# Shaping a minibinder for a bacterial sulfotransferase

An arginine, set in a loop among proline, serine and glycine, marks the binding site on this target, a bacterial sulfotransferase family protein. All structures and binding outcomes here are computed, not measured.

Target sequence: MITVVSGLPRSGTSLVMQMLAAGGLPVLGDELRQADEDNPRGYLEYEKVKSLERDTTWLPEAEGKAIKIISFLLPKLPSSFEYRVIFVRRNLTEVLRSQEKMLERRGQPPGPPAEMMAAHFQKHLQTVEQWLSRQPNIHVQYCDHAQLIESPASVSASIQEFLKLPLNTGNMSACVAPDLHRQRAR

Starting binder: VDVDDDDDDEDDDLYLLARDLFKSFIKDHFGYDWDDFLYLLKNYEDDDDDDDDDDDDLVELLEEFLQIMRFMLSMVADFFHGDDDDDDEFRRRR

Predicted starting complex, target first:
């Protein structure tokens, strides 16, 4: 069984990966890269995912672990493995706004018109979700980003039930809302 | 604009993924496939004569395609770098 966290860039897939790691699920990541201040356990990404269409020989390394895979690559998953996919959904206007902020922070030019990008991403999401529903080797849970932020304990419990693993849901939910706990306790 | 790959294998894989997304986008929204884009790019680079006003329209189209390609590359790189912690909506600890 391979756990896959997937979605569009800026949908919250990295946060879900951090939650799974905090809950005690091993993460398949690139050990050749140093941890930075925002990712003290190292990167939560695996470089060989980039070439999934051409090379699947590394997938046995993901057995019993979580791996982050961009939604565009999900159809390239071989049918010889069993997957539990946590697909993170986010309002596309928010996704595109977050992507534009990322471009601004990096000093990069604006992206294409947001309405055109939204139409393209919506078509992609419909296609990949339909493909996932037809795969007998894939079980999917959809995770709403807004619900993850607003109700992290409930979402953590739902993920734990979906994966059927002895995860620490308290550690998982703590990744999302530590400031809210401090603010409310005052 | 040079679309040939002679970089490290890791950078090449990121570029190839972004290129596939770019191919899909220009097909869906402009009706151009990859060969149409390459043909357009080669004819722009090989044109020694600037007398045609249609060249300005081609330059604008190519600039739009390059903007899209840069966006796809940035979006994919952001996903694989895993560091979108600057988005405060879902992160609370440092």
């Amino acid at each position: 069984m391979i756990t896959v966290v997937s979605g569009l860039p800026r949908s919250g897939t990295s946060l879900v990966m951090q939650m799974l790691a905090a809950g005690g699920l091993p993460v398949l990541g690139d050990e050749l890269r140093q941890a930075d201040e925002d990712n003290p356990r190292g990167y939560l990404e695996y470089e060989k995912v980039k070439s999934l269409e051409r090379d699947t020989t590394w997938l046995p390394e993901a057995e019993g672990k979580a791996i982050k895979i961009i939604s565009f690559l999900l159809p390239k998953l071989p049918s010889s493995f069993e997957y539990r996919v946590i697909f993170v959904r986010r309002n596309l206007t928010e996704v595109l706004r977050s992507q534009e902020k990322m471009l601004e922070r990096r000093g990069q030019p604006p992206g294409p018109p947001a309405e055109m990008m939204a139409a393209h991403f919506q078509k992609h999401l419909q296609t990949v979700e339909q493909w996932l529903s037809r795969q007998p080797n894939i079980h999917v849970q959809y995770c709403d980003h807004a619900q993850l932020i607003e109700s992290p304990a409930s979402v953590s419990a739902s993920i734990q039930e979906f994966l059927k693993l002895p995860l620490n849901t308290g550690n998982m939910s703590a990744c999302v809302a530590p400031d809210l706990h401090r603010q409310r306790a005052r | 604009v040079d679309v040939d790959d002679d970089d490290d294998d890791e950078d090449d894989d990121l570029y190839l993924l972004a290129r596939d997304l770019f191919k899909s986008f220009i097909k869906d929204h402009f009706g151009y496939d990859w060969d149409d884009f390459l043909y357009l790019l080669k004819n722009y680079e090989d044109d020694d004569d600037d007398d045609d006003d249609d060249d300005d329209d081609l330059v604008e189209l190519l600039e739009e395609f390059l903007q899209i390609m840069r966006f796809m590359l940035s979006m994919v790189a952001d996903f694989f770098h895993g560091d979108d912690d600057d988005d405060d909506e879902f992160r609370r600890r440092r």

The 94-residue binder, the first parent, meets the target mainly through helices 1 and 3, while an acidic loop runs past that arginine, target Arg10. All mutations are in the binder, and the parent is always the best design so far.

## 1. What follows from glutamate in place of Asp28 and leucine in place of Asp83?

The pair is expected to reduce affinity. Glu28 keeps helix 1's salt bridge to target Lys123, while Leu83 gains a backbone hydrogen bond to target Arg10 and rests against Asn39. The binder shifts, but these contacts do not explain the setback.

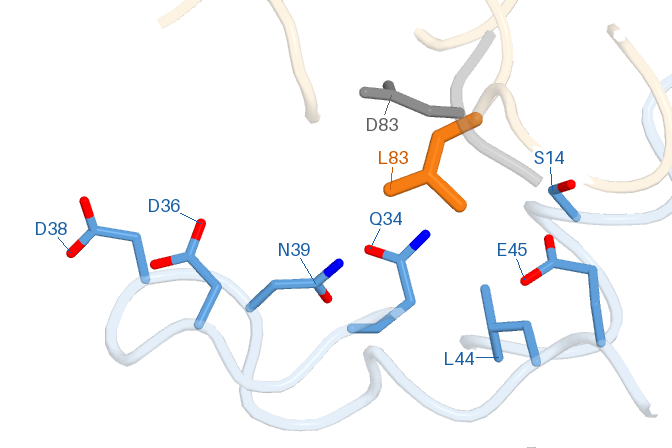
Leucine (orange) in place of Asp83 (gray), with target Ser14, Asp38 and Asn39 (blue). The close-ups each come from a single predicted structure, whose polar contacts are dashed; some don't hold up in repeat predictions, and the text doesn't count them.

## 2. How do histidine in place of Leu21 and methionine in place of Phe71 fare?

They are predicted to destabilize the complex. His21 adds a hydrogen bond to target His120, but Met71, on helix 3, loses target Gln99 as the pose moves. A flexible chain may fill this space less well than a ring, though either mutation could be responsible.

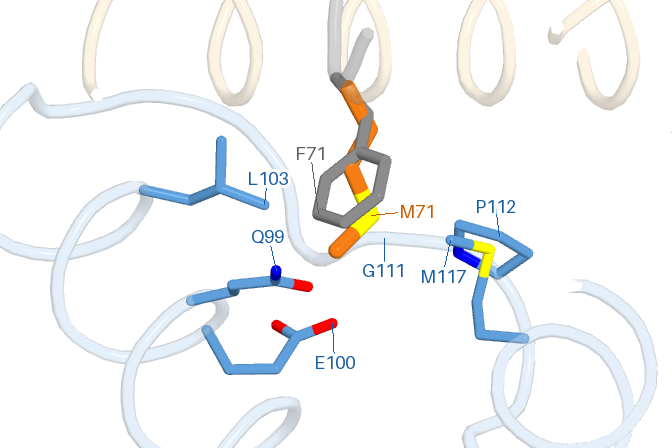
Methionine in place of Phe71, with target Gln99, Leu103, Pro112 and Met117.

## 3. What about glutamate in place of Asp83 and threonine in place of Glu89?

Predicted affinity hardly changes. Both new loop residues only graze the target, which may be why they matter little.

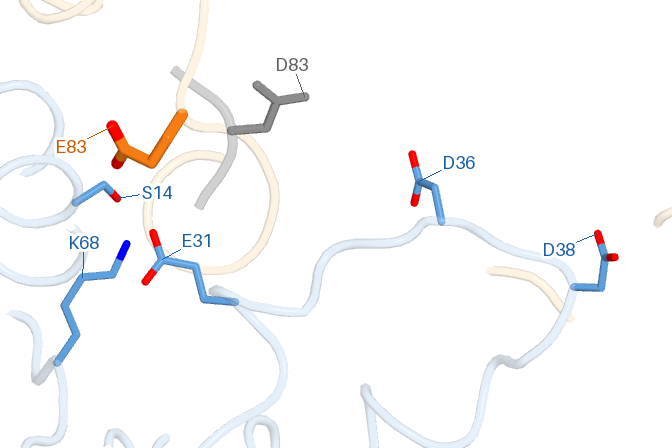
Glutamate in place of Asp83, with target Ser14 and Lys68.

## 4. What happens with tryptophan in place of Leu16 and asparagine in place of Phe79?

This variant is expected to reduce affinity sharply. Phe79, on helix 3, nestles among target Pro9, Thr13, Lys68, Ile69 and Ile70, with a backbone hydrogen bond to Lys68. Small, polar Asn79 retains only Ile70. Position 16 stays peripheral, so the emptied pocket is a plausible, unproven cause.

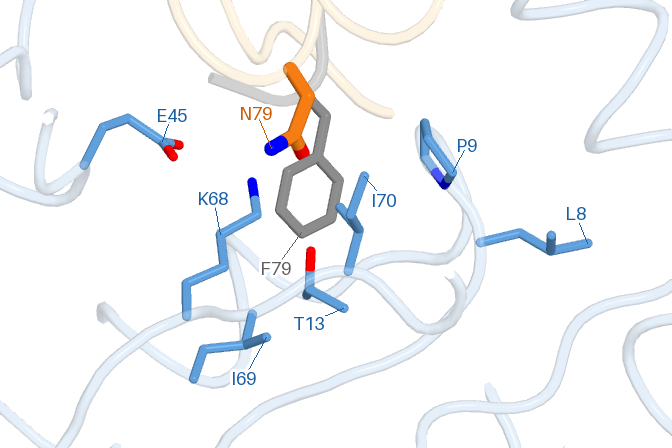
Asparagine in place of Phe79, with target Pro9, Lys68 and Ile70.

## 5. What do lysine in place of Leu16 and leucine in place of Asp83 do?

The complex is predicted to be about as stable as before. Lys16 forms a salt bridge with target Glu53, while Leu83 only brushes the surface. Competition from water may make such an outlying charge pair worth little.

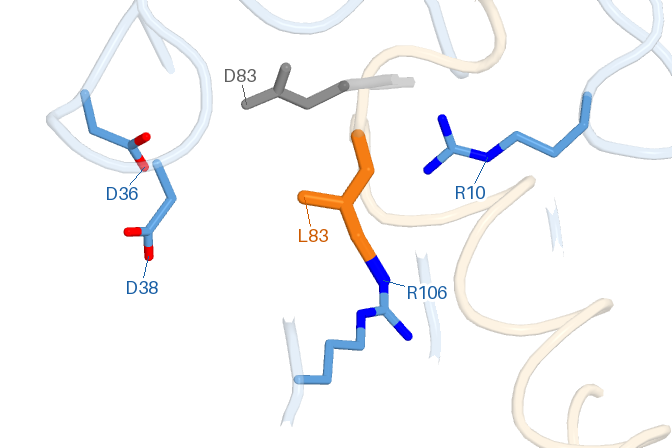
Leucine in place of Asp83, with target Arg10 and Arg106.

## 6. How do alanine in place of Met72 and methionine in place of Phe80 compare with the parent?

These helix 3 mutations are predicted to destabilize the complex severely. Phe80 covers target Val49, Lys50 and Ile70, whereas Met80 reaches only Lys50. Ala72 gives up a faint contact with target Met117. Lost hydrophobic packing probably contributes.

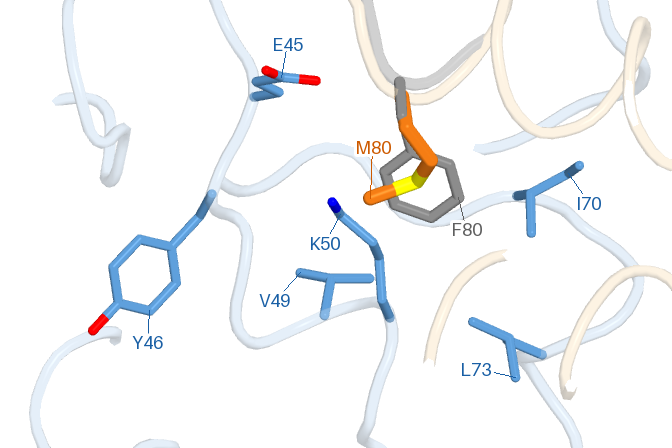
Methionine in place of Phe80, with target Val49, Lys50 and Ile70.

## 7. What comes of arginine in place of Phe25 and lysine in place of Ile68?

Affinity is expected to fall steeply, and the binder can no longer be placed reliably. In the parent, Phe25 lies against target Met116, Met117 and His120, and Ile68 against target Pro112. This largely nonpolar surface probably accommodates two new charges poorly.

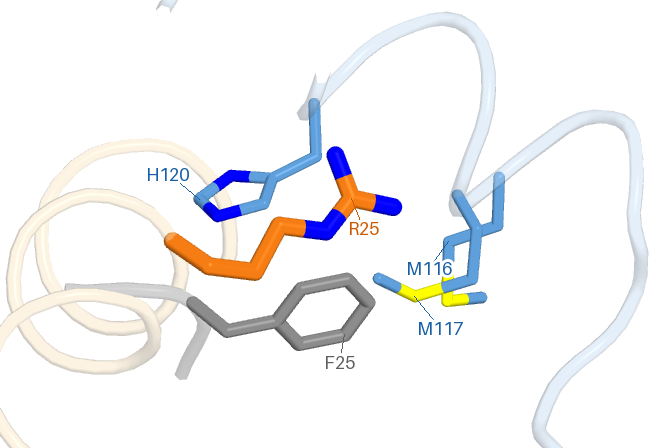
Arginine in place of Phe25, with target Met116, Met117 and His120.

## 8. What about glycine in place of Asp50 and arginine in place of Phe90?

Little change in affinity is expected. Position 50 makes no lasting contact. In a shifted pose, position 90 leaves target Ile149 and approaches the like-charged target Arg184, suggesting that the original loop contact is dispensable.

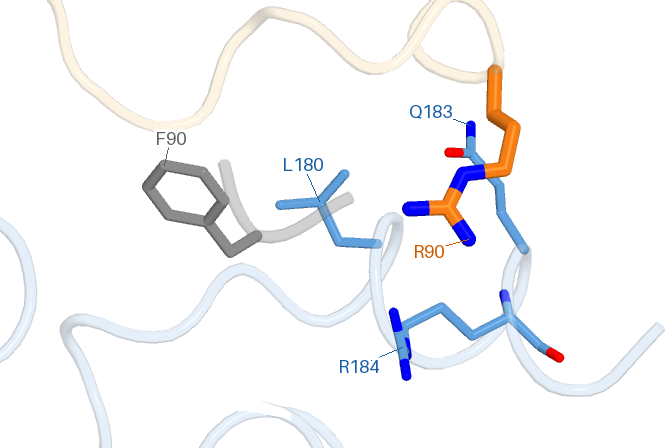
Arginine in place of Phe90, with target Leu180 and Arg184, the parent overlaid on the new pose.

## 9. How do tryptophan in place of Phe79 and glutamate in place of Phe90 fare?

Predicted stability stays about level. Trp79 keeps the pocket's packing and adds target Leu8, but loses the backbone hydrogen bond to target Lys68. Glu90 finds no steady partner. The pocket apparently accepts a larger ring.

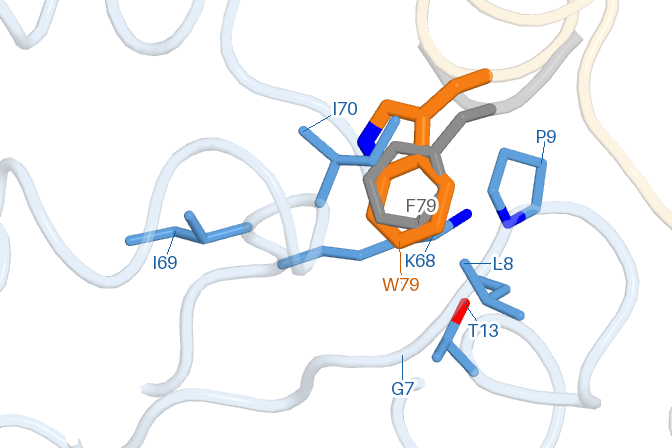
Tryptophan in place of Phe79, with target Leu8, Pro9 and Lys68.

## 10. What happens with tryptophan in place of Phe79 and proline in place of Glu89?

The variant is expected to bind much like the parent. Trp79 makes the same trade, and position 89 remains out of steady contact. The extra aromatic surface seems to bring no net benefit.

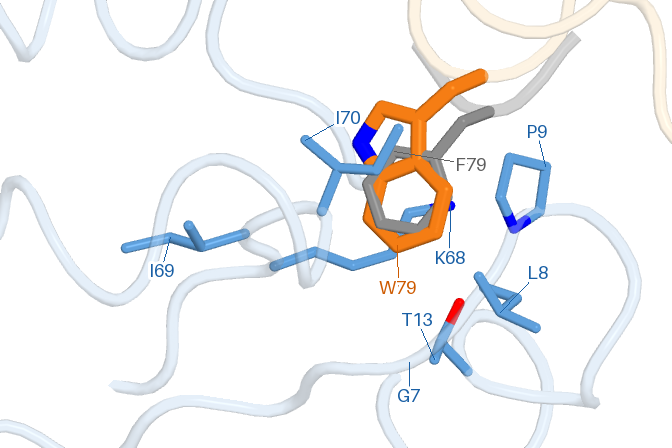
Tryptophan in place of Phe79, with target Thr13, Ile69 and Ile70.

## 11. What do valine in place of Phe25 and valine in place of Glu45 do?

Together they are expected to enhance affinity, and this variant becomes the parent. Val25 keeps target His120 but releases Met116 and Met117. Meanwhile, binder Ser24 hydrogen-bonds to target His120, and binder Gln67 and Ile68 settle against target Pro112 and Met116, respectively. A smaller side chain may let its neighbors approach, although an indirect effect of Val45, off the interface on helix 2, remains possible.

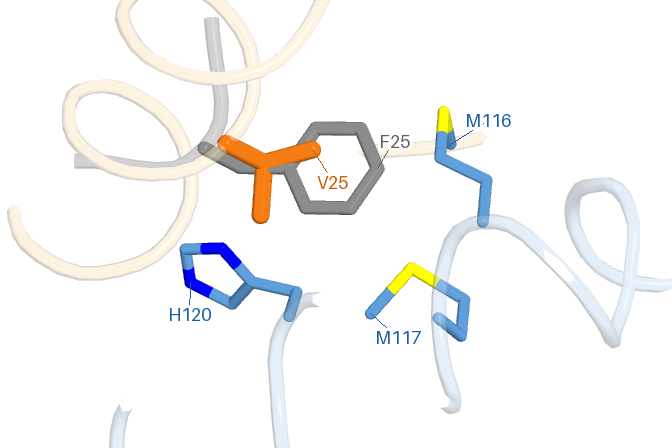
Valine in place of Phe25, with target Met116, Met117 and His120.

## 12. What follows from arginine in place of Gln67 and leucine in place of Asp83?

The pair is predicted to stabilize the complex, and both mutations join the parent. Arg67 still lies along target Gly111 and Pro112, without glutamine's hydrogen bonds to the target backbone. Leu83 gains a backbone hydrogen bond to target Arg10.

Binder Phe71 and Met72 pick up target Leu96 and Phe121, respectively, while binder Asp78 loses target Arg10 and Met102. Better packing of helix 3 may outweigh the losses, but neither mutation can be credited alone.

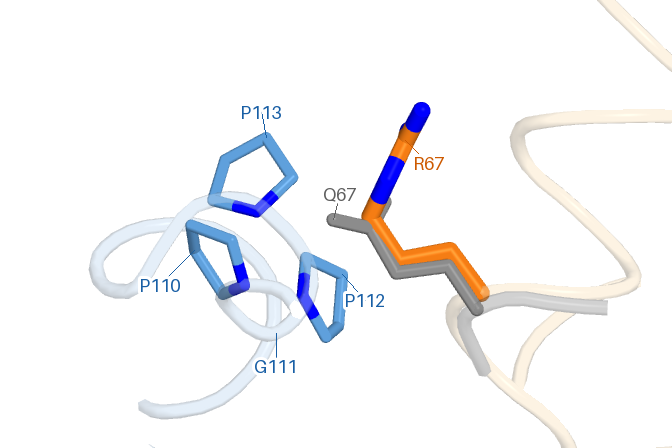
Arginine in place of Gln67, with target Pro110, Gly111 and Pro112.

## 13. What comes of phenylalanine in place of His29 and histidine in place of Arg70?

These mutations are expected to reduce affinity. Phe29, on helix 1, adds target Ala119, and His70 reaches target Gln108. However, target His120 loses its hydrogen bonds to binder positions 24 and 29, perhaps costing more than the new packing returns.

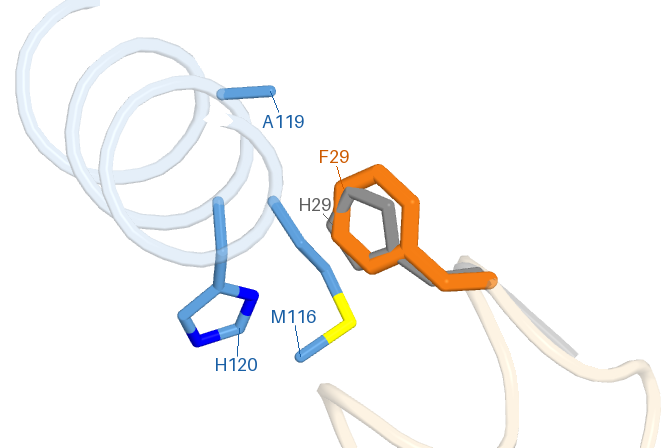
Phenylalanine in place of His29, with target Met116, Ala119 and His120.

## 14. How do phenylalanine in place of His29 and aspartate in place of His81 fare?

A less stable complex is predicted. Asp81 gains a salt bridge to target Arg106 and a backbone hydrogen bond to target Arg33. Yet the binder moves, and both hydrogen bonds to target His120 again disappear, possibly outweighing those gains.

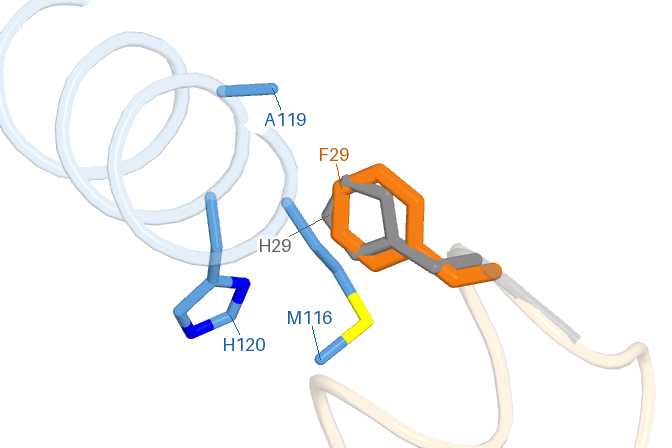
Phenylalanine in place of His29, beside target Met116, Ala119 and His120.

## 15. What about lysine in place of Asp8 and isoleucine in place of Leu21?

Expected affinity is essentially unchanged. Loop position 8 has no steady partner, and Ile21 meets target Phe72 as leucine does, consistent with their similar size and hydrophobicity.

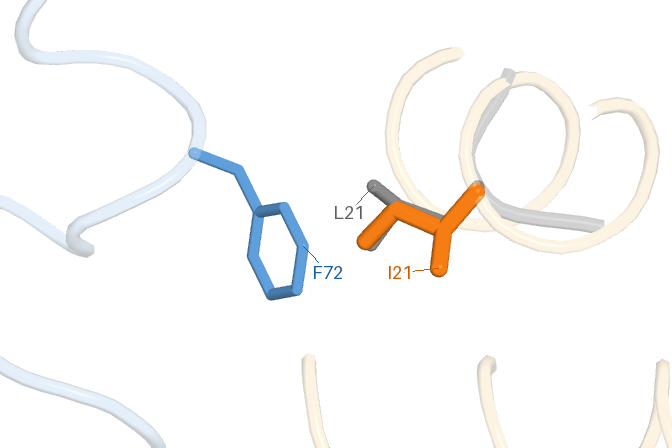
Isoleucine in place of Leu21, with target Phe72.

## 16. What happens with isoleucine in place of Leu21 and histidine in place of Arg70?

The complex keeps roughly its predicted stability. Ile21 retains target Phe72 and His70 touches target Gln108, while binder Ser74 loses its hydrogen bond to target Gln99. Tolerance of His70 here hints that Phe29 is the liability in variant 13.

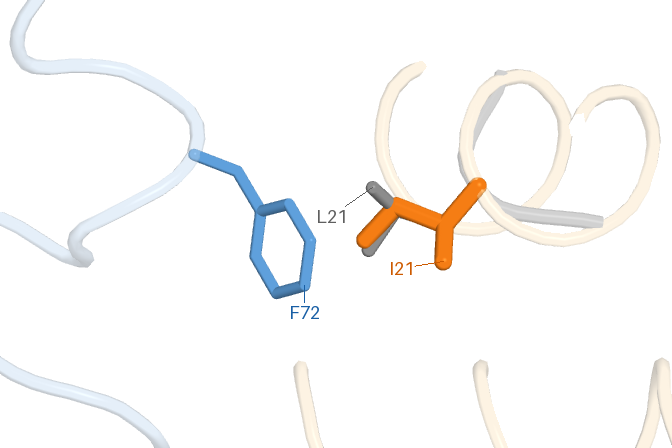
Isoleucine in place of Leu21, beside target Phe72.

## 17. What do phenylalanine in place of Glu10 and phenylalanine in place of His29 do?

They are predicted to destabilize the complex. Phe10 removes a like-charge pairing with target Glu47, but also the packing there. Both hydrogen bonds to target His120 vanish again, as does binder Asp84's backbone bond to target Arg10, and these losses may explain the result.

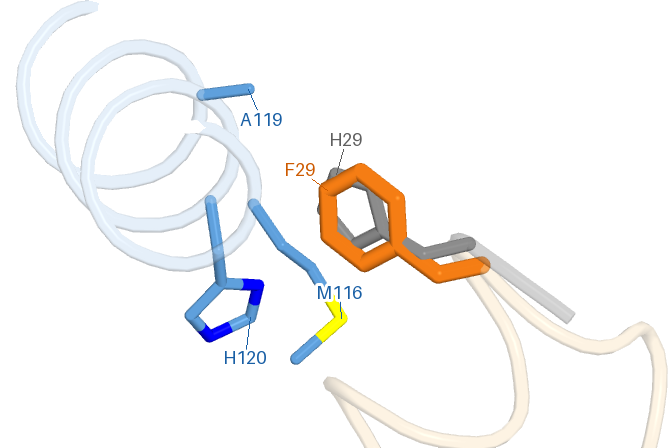
Phenylalanine in place of His29, near target Met116, Ala119 and His120.

## What the predictions favor

Variant 12 is the best overall, with a confidently modelled interface and higher expected affinity than the start. It carries valine in place of both Phe25 and Glu45, arginine in place of Gln67 and leucine in place of Asp83.

Final binder: VDVDDDDDDEDDDLYLLARDLFKSVIKDHFGYDWDDFLYLLKNYVDDDDDDDDDDDDLVELLEEFLRIMRFMLSMVADFFHGLDDDDDEFRRRR

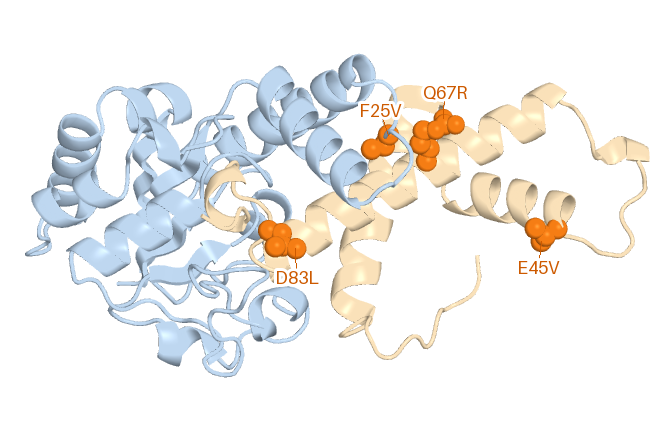
The final complex, with the target pale blue, the binder pale orange and the mutated side chains as orange spheres.

On binder helix 3, the predictions favor large hydrophobic side chains: phenylalanine or tryptophan at 79 near target Pro9 and Ile69, Phe80 against target Val49 and Ile70, and Phe71 between target Leu103 and Met117. On helix 1, they favor leucine or isoleucine at 21, compact valine at 25, and Ser24 and His29 as hydrogen-bond partners for target His120. Binder loop positions 89 and 90 appear permissive.

Because the mutations come in pairs, these preferences are inferences. The predictions argue against shrinking the helix 3 aromatics, placing positive charges at both 25 and 68, or trading the hydrogen bonds to target His120 for a nonpolar ring.